Designing a nanobody against a Chloroflexi NIPSNAP protein

This site posed a problem of mixed chemistry: aromatic and aliphatic side chains, which favor burial, lay among acids and amides, which need water or hydrogen-bond partners. The target was a NIPSNAP domain-containing protein from Chloroflexi bacterium RBG_13_60_13, possibly just one domain of it. All structures and binding outcomes here came from computational prediction, not measurement.

Target sequence: MALFITNTVRIKSGHAQEYLAWVPKIIPIYEKYGVKFHGAFQAAAGEGGTAVYLVSMRDFAAYEDAIQKMQADTAFQAAQKEGGNHIDGNVIQLLVPLPGSAMQ

Starting nanobody: QVQLQESGGGLVQAGGSLRLSCAASGTTSNILATGWYRQAPGKEREFVATITSGGITYYADSVKGRFTISRDNAKNTVYLQMNSLKPEDTAVYYCAVFINSKWIKPYWGQGTQVTVSS

Modelled complex:
Amino acid sequence: MALFITNTVRIKSGHAQEYLAWVPKIIPIYEKYGVKFHGAFQAAAGEGGTAVYLVSMRDFAAYEDAIQKMQADTAFQAAQKEGGNHIDGNVIQLLVPLPGSAMQ
Amino acid sequence: QVQLQESGGGLVQAGGSLRLSCAASGTTSNILATGWYRQAPGKEREFVATITSGGITYYADSVKGRFTISRDNAKNTVYLQMNSLKPEDTAVYYCAVFINSKWIKPYWGQGTQVTVSS
Repeated sequence: MALFITNTVRIKSGHAQEYLAWVPKIIPIYEKYGVKFHGAFQAAAGEGGTAVYLVSMRDFAAYEDAIQKMQADTAFQAAQKEGGNHIDGNVIQLLVPLPGSAMQ
Repeated sequence: QVQLQESGGGLVQAGGSLRLSCAASGTTSNILATGWYRQAPGKEREFVATITSGGITYYADSVKGRFTISRDNAKNTVYLQMNSLKPEDTAVYYCAVFINSKWIKPYWGQGTQVTVSS
């Protein structure tokens, strides 16, 4: 069963440009470790100053293996540190597809 | 900081059962998932089972139908019930918790030995 992950971030006031410039840096690192990137979105309405991205793995074992390897990757460590400077907080959710979802 | 205490390992004959426990203490409110991994001598650590904070369970194919992962939220403890044990299940079993902070961060226990004799 495929595992989907969302990360909803609160962008630090005044850091929108830096956050947007950062997003393209992290995507290739996720893809290097087999994390499929489905999209990243900035809030157009609702809770302002937020963004959310959606990724997936083929299963939980692959996800946990990827996390372990990424944590040892110095490029990932540097990218996480840079991105963390631009957010006030985040919420990560682990998701499974509902029946009928186009994403399975 | 989260701290993990594994227990329940030991020596058992093939076909027998063991129940491993992983008790978490400290800051536990941001745990996304708790899992079991195992490492046999000369092999890489491999995934066994995981339970998410939302109660979804995942198993490696090699243990499906024989192992059951469960959680007691009141005790902050995750269990691995291992039935129909085989000699190839012999390994050090590690508990891992995955913490939601600014990024997902794993914390590992010290491991407990499971030995299955033929």

Numbering ran sequentially along each chain, not by an antibody scheme. At the start, the nanobody's CDR2 loop gathered around the target's helical Phe60, while its Tyr37 and Thr50 hydrogen-bonded to Glu64. CDR1 and CDR3 met at the target's strand residue Ile92. Each trial edited the best design so far, called the parent. Edited residues always belong to the nanobody, and their contact partners to the target.

Trial 1. Thr50→Trp in CDR2 reduced predicted binding. Threonine had rested against Phe60 and hydrogen-bonded to Glu64. The variant could not be placed reliably, but an indole probably needed more room than this spot offered.

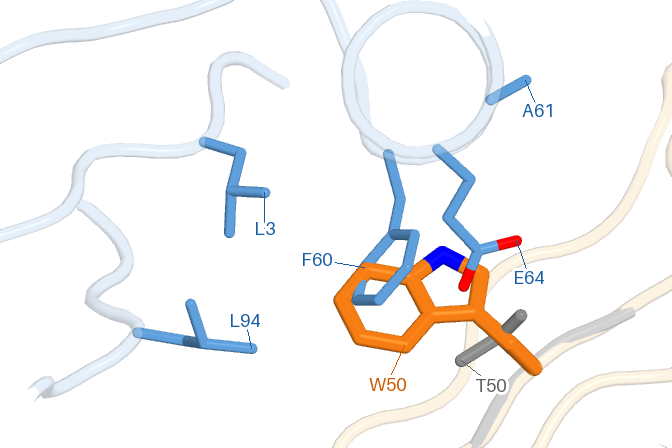
Thr50→Trp laid onto the parent's pose near Phe60 and Glu64, with the old side chain gray, the new one orange and target residues blue. Here and below, any dashes link polar atoms that lie close in one sampled model; the text follows the consensus of the predictions, so the two can differ.

Trial 2. Thr50→Ser and Tyr58→Leu in CDR2, with Phe98→Leu in CDR3, left predicted binding essentially unchanged. Ser50 lost the hydrogen bond to Glu64, but all three new residues touched Phe60, and the nanobody's Ile56 reached Val96. Added packing may have offset the missing bond. The parent stayed.

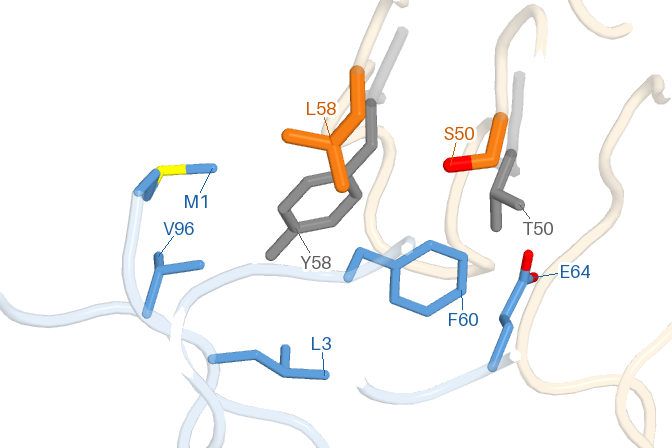
Tyr58→Leu and Thr50→Ser with the target's Phe60, Glu64 and Val96.

Trial 3. Tyr58→Phe alone made no appreciable difference to predicted affinity and was not kept. The ring still met Phe60 and added Met1 and Val96, suggesting that the tyrosine hydroxyl had contributed little.

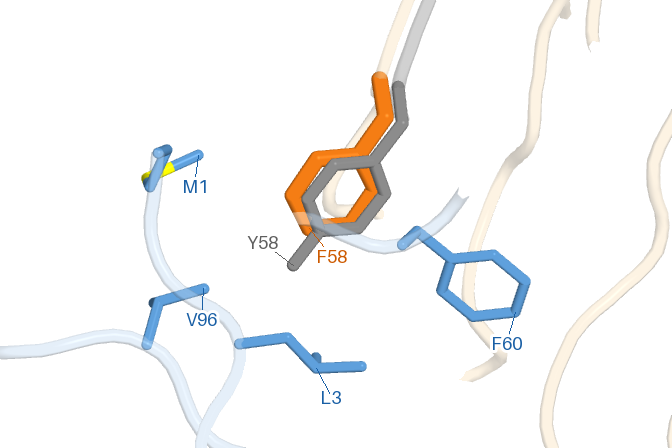
Tyr58→Phe with the target's Met1, Phe60 and Val96.

Trial 4. Leu32→Val in CDR1 was predicted to weaken binding. Leucine had leaned on Ile92, and the variant's placement was uncertain. Valine, shorter and branched nearer the backbone, may have fitted that strand less well.

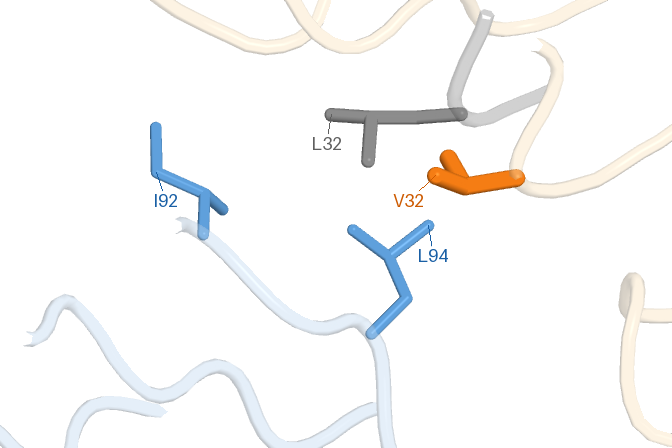
Leu32→Val with the target's Ile92 and Leu94.

Trial 5. With Tyr58→His, the modelled interface deteriorated. No dependable pose emerged, but the smaller, more polar ring may have covered Phe60 less well without finding a compensating hydrogen bond.

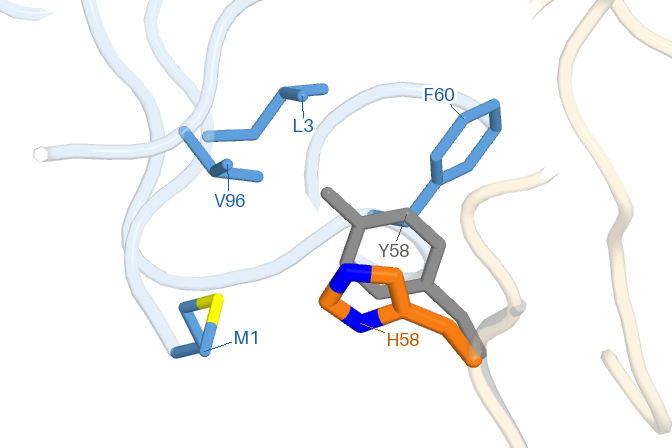
Tyr58→His laid onto the parent's pose near Phe60 and Val96.

Trial 6. Phe98→Tyr, Asn100→Met and Trp103→Asn, all in CDR3, brought a predicted loss. The original residues had contacted Glu64, Ile92 and Gln80, respectively. With three edits and no trustworthy structure, the cause remained open.

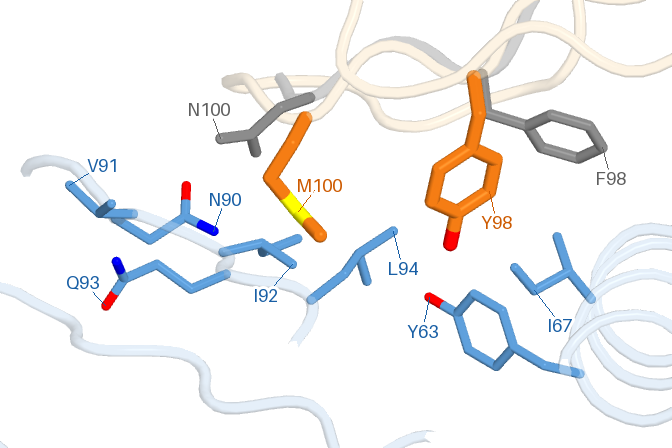
Phe98→Tyr and Asn100→Met laid onto the parent's pose near Tyr63, Ile67 and Ile92.

Trial 7. Leu32→Pro, with Ser101→Thr in CDR3, lowered predicted affinity and left the pose unresolved. Serine had only grazed Asn90, whereas leucine had packed against Ile92. Proline's short reach and rigid backbone made it a plausible, though unisolated, cause.

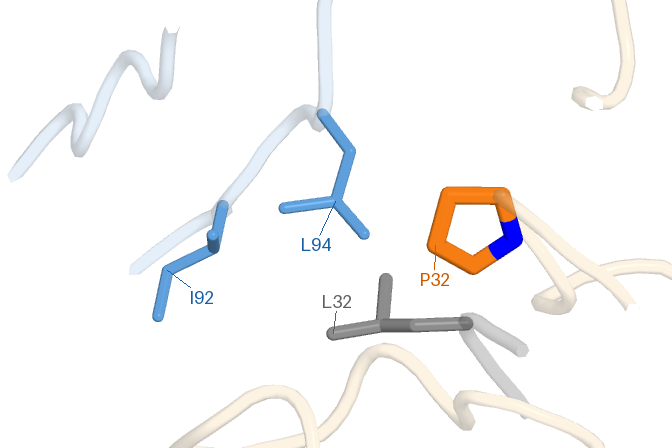
Leu32→Pro with the target's Ile92 and Leu94.

Trial 8. Ala33→Ser in CDR1, Ile56→Leu in CDR2 and Ile104→Arg in CDR3 reduced predicted binding. Ala33 had touched Phe60, Ile56 had brushed Val96, and Ile104 had nestled among Tyr63, Ile67 and Ile92. Charge in that hydrophobic patch could have been costly, but the combined edits and unreliable pose prevented a firm explanation.

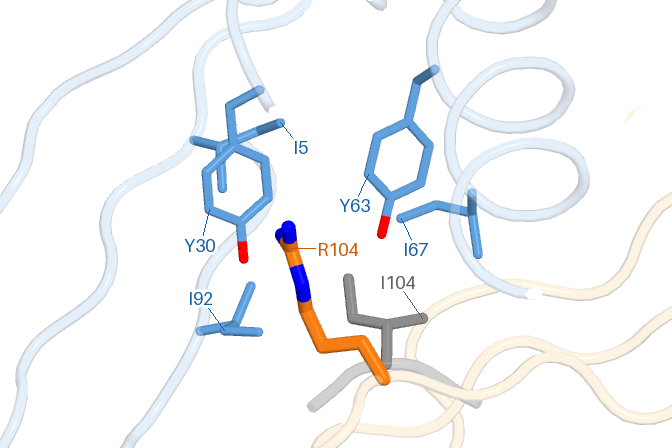
Ile104→Arg with the target's Tyr63, Ile67 and Ile92.

Trial 9. Ser101→Asn, Trp103→Phe and Ile104→Val in CDR3 produced a large predicted gain. Where tryptophan had met only Gln80, phenylalanine also reached Trp22 and Ile87. Val104 gave up Tyr63 and Ile92 but kept Ile67 and a backbone hydrogen bond to Gln71, while Asn101 still only skimmed Asn90. Elsewhere, the nanobody's Lys102 gained a hydrogen bond to the Ile87 backbone, Pro106 met Gln71, and Trp108 met Gln68. Smaller side chains may have let the loop settle more closely, though no edit could take sole credit. This became the parent.

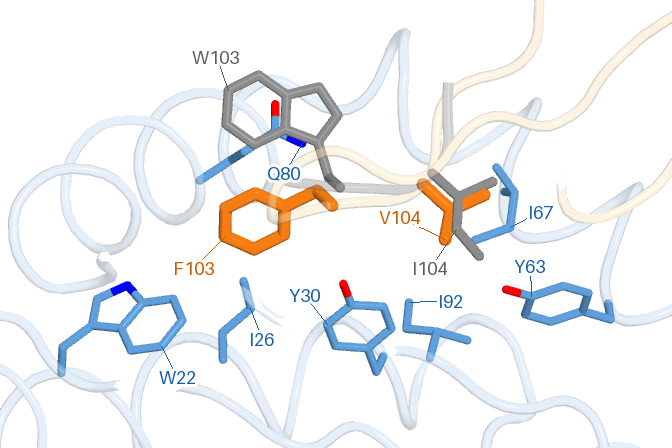
Trp103→Phe and Ile104→Val with the target's Trp22, Ile67, Gln80 and Ile92.

Trial 10. Predicted affinity fell with Phe103→Val. Valine kept Gln80 and found Phe76, but lost Trp22 and Ile87. A phenyl ring apparently spanned this hydrophobic pocket better than a short, branched group.

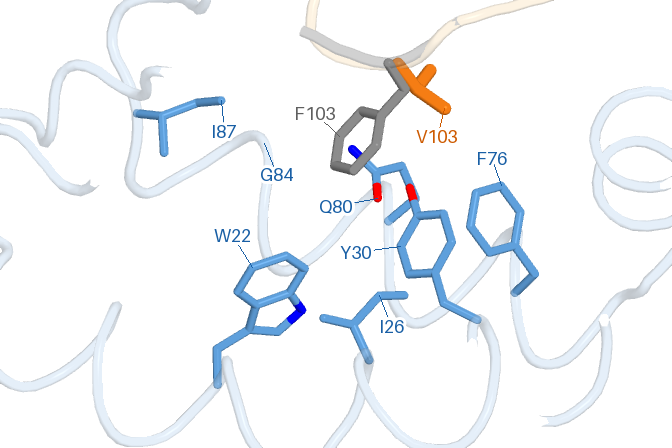
Phe103→Val with the target's Trp22, Phe76, Gln80 and Ile87.

Trial 11. Tyr58→Ser was predicted to weaken binding severely. The model gave no firm placement, but serine was probably too short to replace the ring's contact with Phe60.

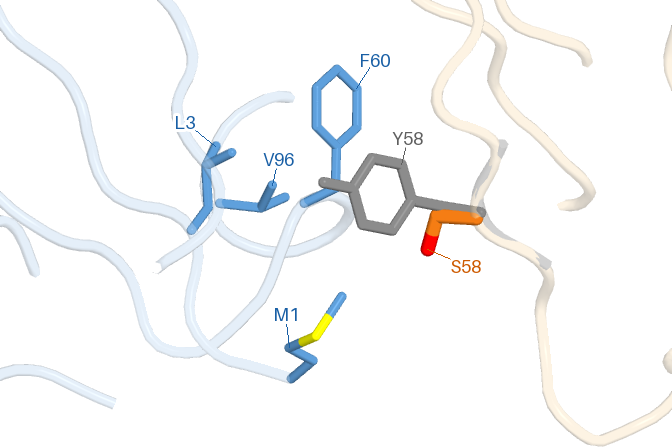
Tyr58→Ser laid onto the parent's pose near Phe60 and Val96.

Trial 12. Ile56→Phe and Tyr58→Met improved the modelled interface. Isoleucine had made no consistent contact, whereas phenylalanine lay against Phe60 and Val96. Flexible methionine kept Phe60 and added Asp59 and Ala61. Packing against Glu64 passed from the nanobody's Tyr37 to Thr50. The pair seemed to enclose Phe60 more fully, and both edits were carried forward.

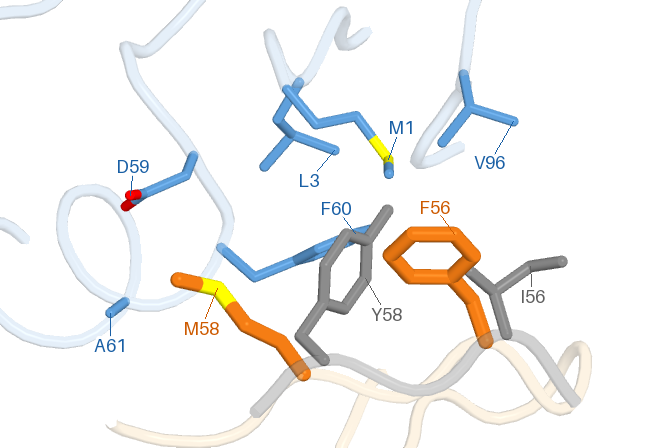
Tyr58→Met and Ile56→Phe with the target's Asp59, Phe60, Ala61 and Val96.

Trial 13. Phe98→Ile gave a predicted loss. The ring had lain across Glu64, Ile67 and Gln68; isoleucine dropped Gln68 and added Phe60 and Tyr63. Other packing appeared nearby, but the nanobody's Thr50 lost its hydrogen bond and packing with Glu64, and Thr52 left Phe60. Leucine had been tolerated in trial 2, alongside other edits, so isoleucine's branching may have mattered more than the missing ring.

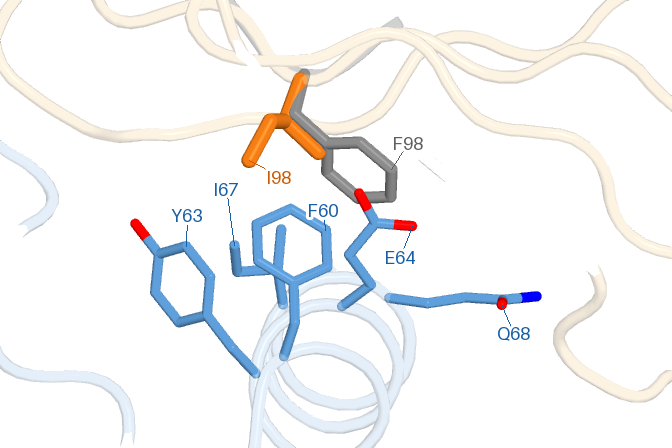
Phe98→Ile with the target's Phe60, Tyr63, Glu64, Ile67 and Gln68.

Trial 14. Thr52→Gly in CDR2, with Lys102→His and Pro106→Ser in CDR3, reduced predicted binding. The nanobody adopted a different pose. Gly52 lost Phe60, and His102 retained none of lysine's hydrogen bonds to Gly84, Ile87 and Asn90. Ser106 traded packing on Gln68 and Gln71 for hydrogen bonds to Glu64, which apparently did not compensate.

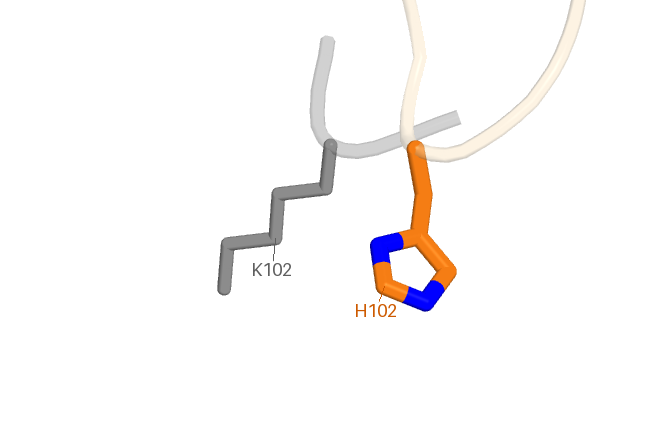
Lys102→His, with the parent laid onto the variant's pose and no target residue near enough to draw.

Trial 15. With Phe56→Gly, predicted affinity fell sharply. Removing the side chain erased its contacts with Phe60 and Val96, which suggested that covering this hydrophobic patch mattered greatly in this parent.

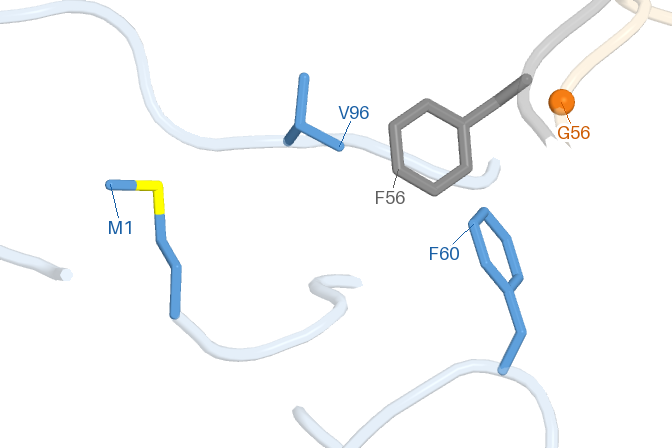
Phe56→Gly with the target's Met1, Phe60 and Val96.

Trial 16. Met58→Gln was predicted to strengthen binding greatly. Glutamine preserved methionine's packing against Asp59, Phe60 and Ala61, and added hydrogen bonds to Asp59 and to the backbone of Phe60 and Ala61. Its amide probably combined reach and polarity in a way that neither short serine nor rigid histidine could. This became the parent.

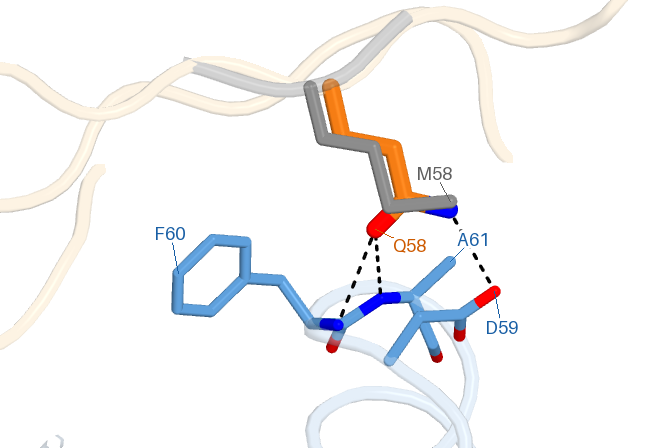
Met58→Gln with the target's Asp59, Phe60 and Ala61.

Trial 17. Phe56→Ser and Asn100→Ser caused a large predicted loss, with no credible pose. Phe56 had covered Phe60 and Val96, while Asn100 had hydrogen-bonded to Asn90 and touched Ile92. Losing the ring might have sufficed, given trial 15, but the edits were not separated.

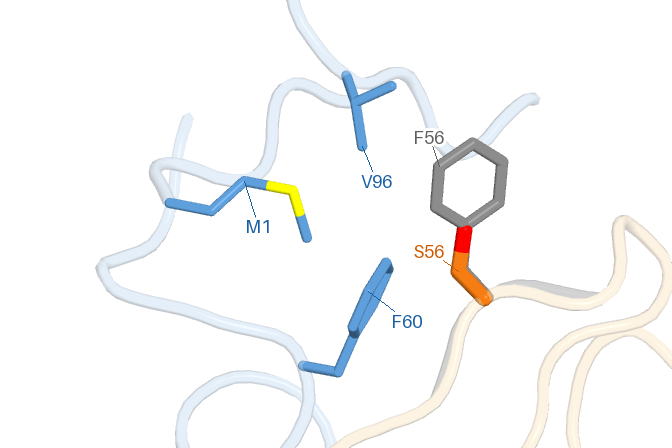
Phe56→Ser laid onto the parent's pose near Phe60 and Val96.

Trial 18. The edits Leu32→Ile, Thr50→Arg and Pro106→Ser made the modelled interface deteriorate badly. The original residues had engaged Ile92, Glu64, and Gln68 with Gln71, respectively. Arginine's charge might have suited Glu64, but its bulk perhaps did not fit, as suspected for tryptophan. Without a reliable pose or separate edits, that remained conjecture.

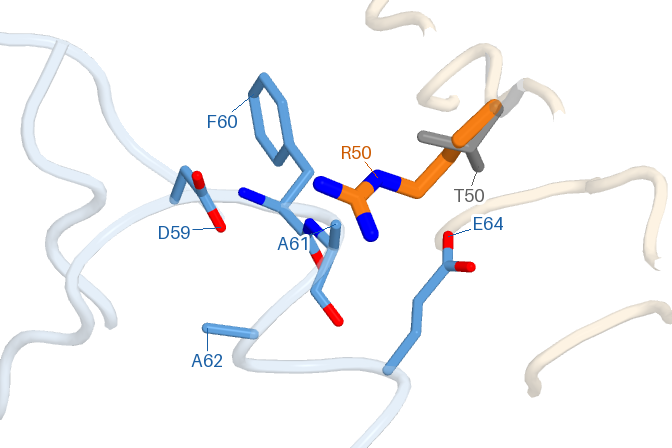
Thr50→Arg laid onto the parent's pose near Asp59, Phe60 and Glu64.

Trial 19. Phe56→Val and Lys102→Gln lowered predicted affinity. Valine held Phe60 but lost Val96. Glutamine kept the Ile87 and Asn90 contacts but lost the hydrogen bond to the Gly84 backbone, and the nanobody's Leu32 left Ile92. Either shorter side chain could have contributed.

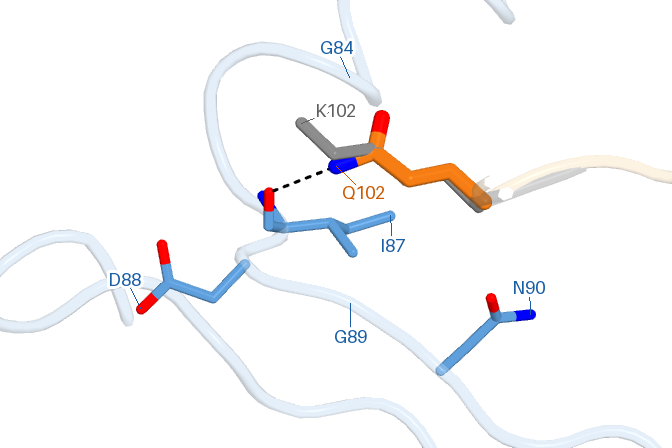
Lys102→Gln with the target's Gly84, Ile87 and Asn90.

The best design came from trial 16 and carried Ile56→Phe, Tyr58→Gln, Ser101→Asn, Trp103→Phe and Ile104→Val. Its interface was modelled with confidence, and its predicted binding was greatly improved over the start.

Final nanobody: QVQLQESGGGLVQAGGSLRLSCAASGTTSNILATGWYRQAPGKEREFVATITSGGFTQYADSVKGRFTISRDNAKNTVYLQMNSLKPEDTAVYYCAVFINNKFVKPYWGQGTQVTVSS

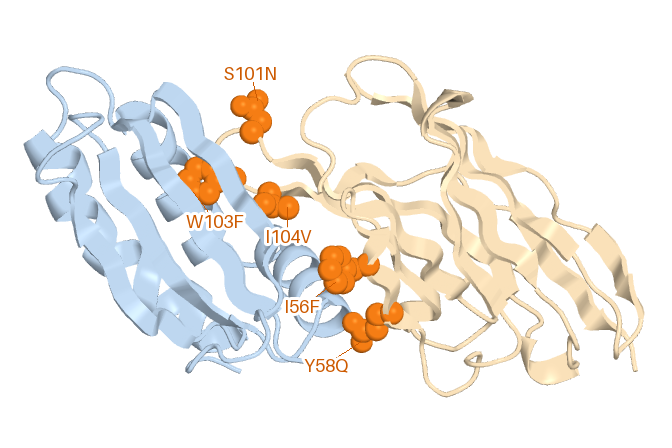
The final complex, with the target pale blue, the nanobody pale orange and side chains differing from the start as orange spheres.

The predictions favored a binder that covered hydrophobic patches and supplied hydrogen bonds at their edges. In CDR2, that meant an aromatic ring at 56 over the target's Phe60 and Val96, and glutamine at 58 bonding to Asp59 and the neighboring backbone. Position 50 suited a small hydroxyl-bearing residue, with threonine joining the framework's Tyr37 in bonding to Glu64.

In CDR3, they favored phenylalanine at 103 against Trp22 and Ile87, and at 98 across Glu64, Ile67 and Gln68. Less directly, they supported a small hydrophobe at 104, asparagine at 100 beside Asn90, and lysine at 102 reaching the backbone of Gly84 and Ile87. In CDR1, leucine at 32 remained the preferred partner for Ile92.

The predictions argued against bulk at 50, serine or histidine at 58, valine at 32 or 103, isoleucine at 98, and stripping away the ring at 56.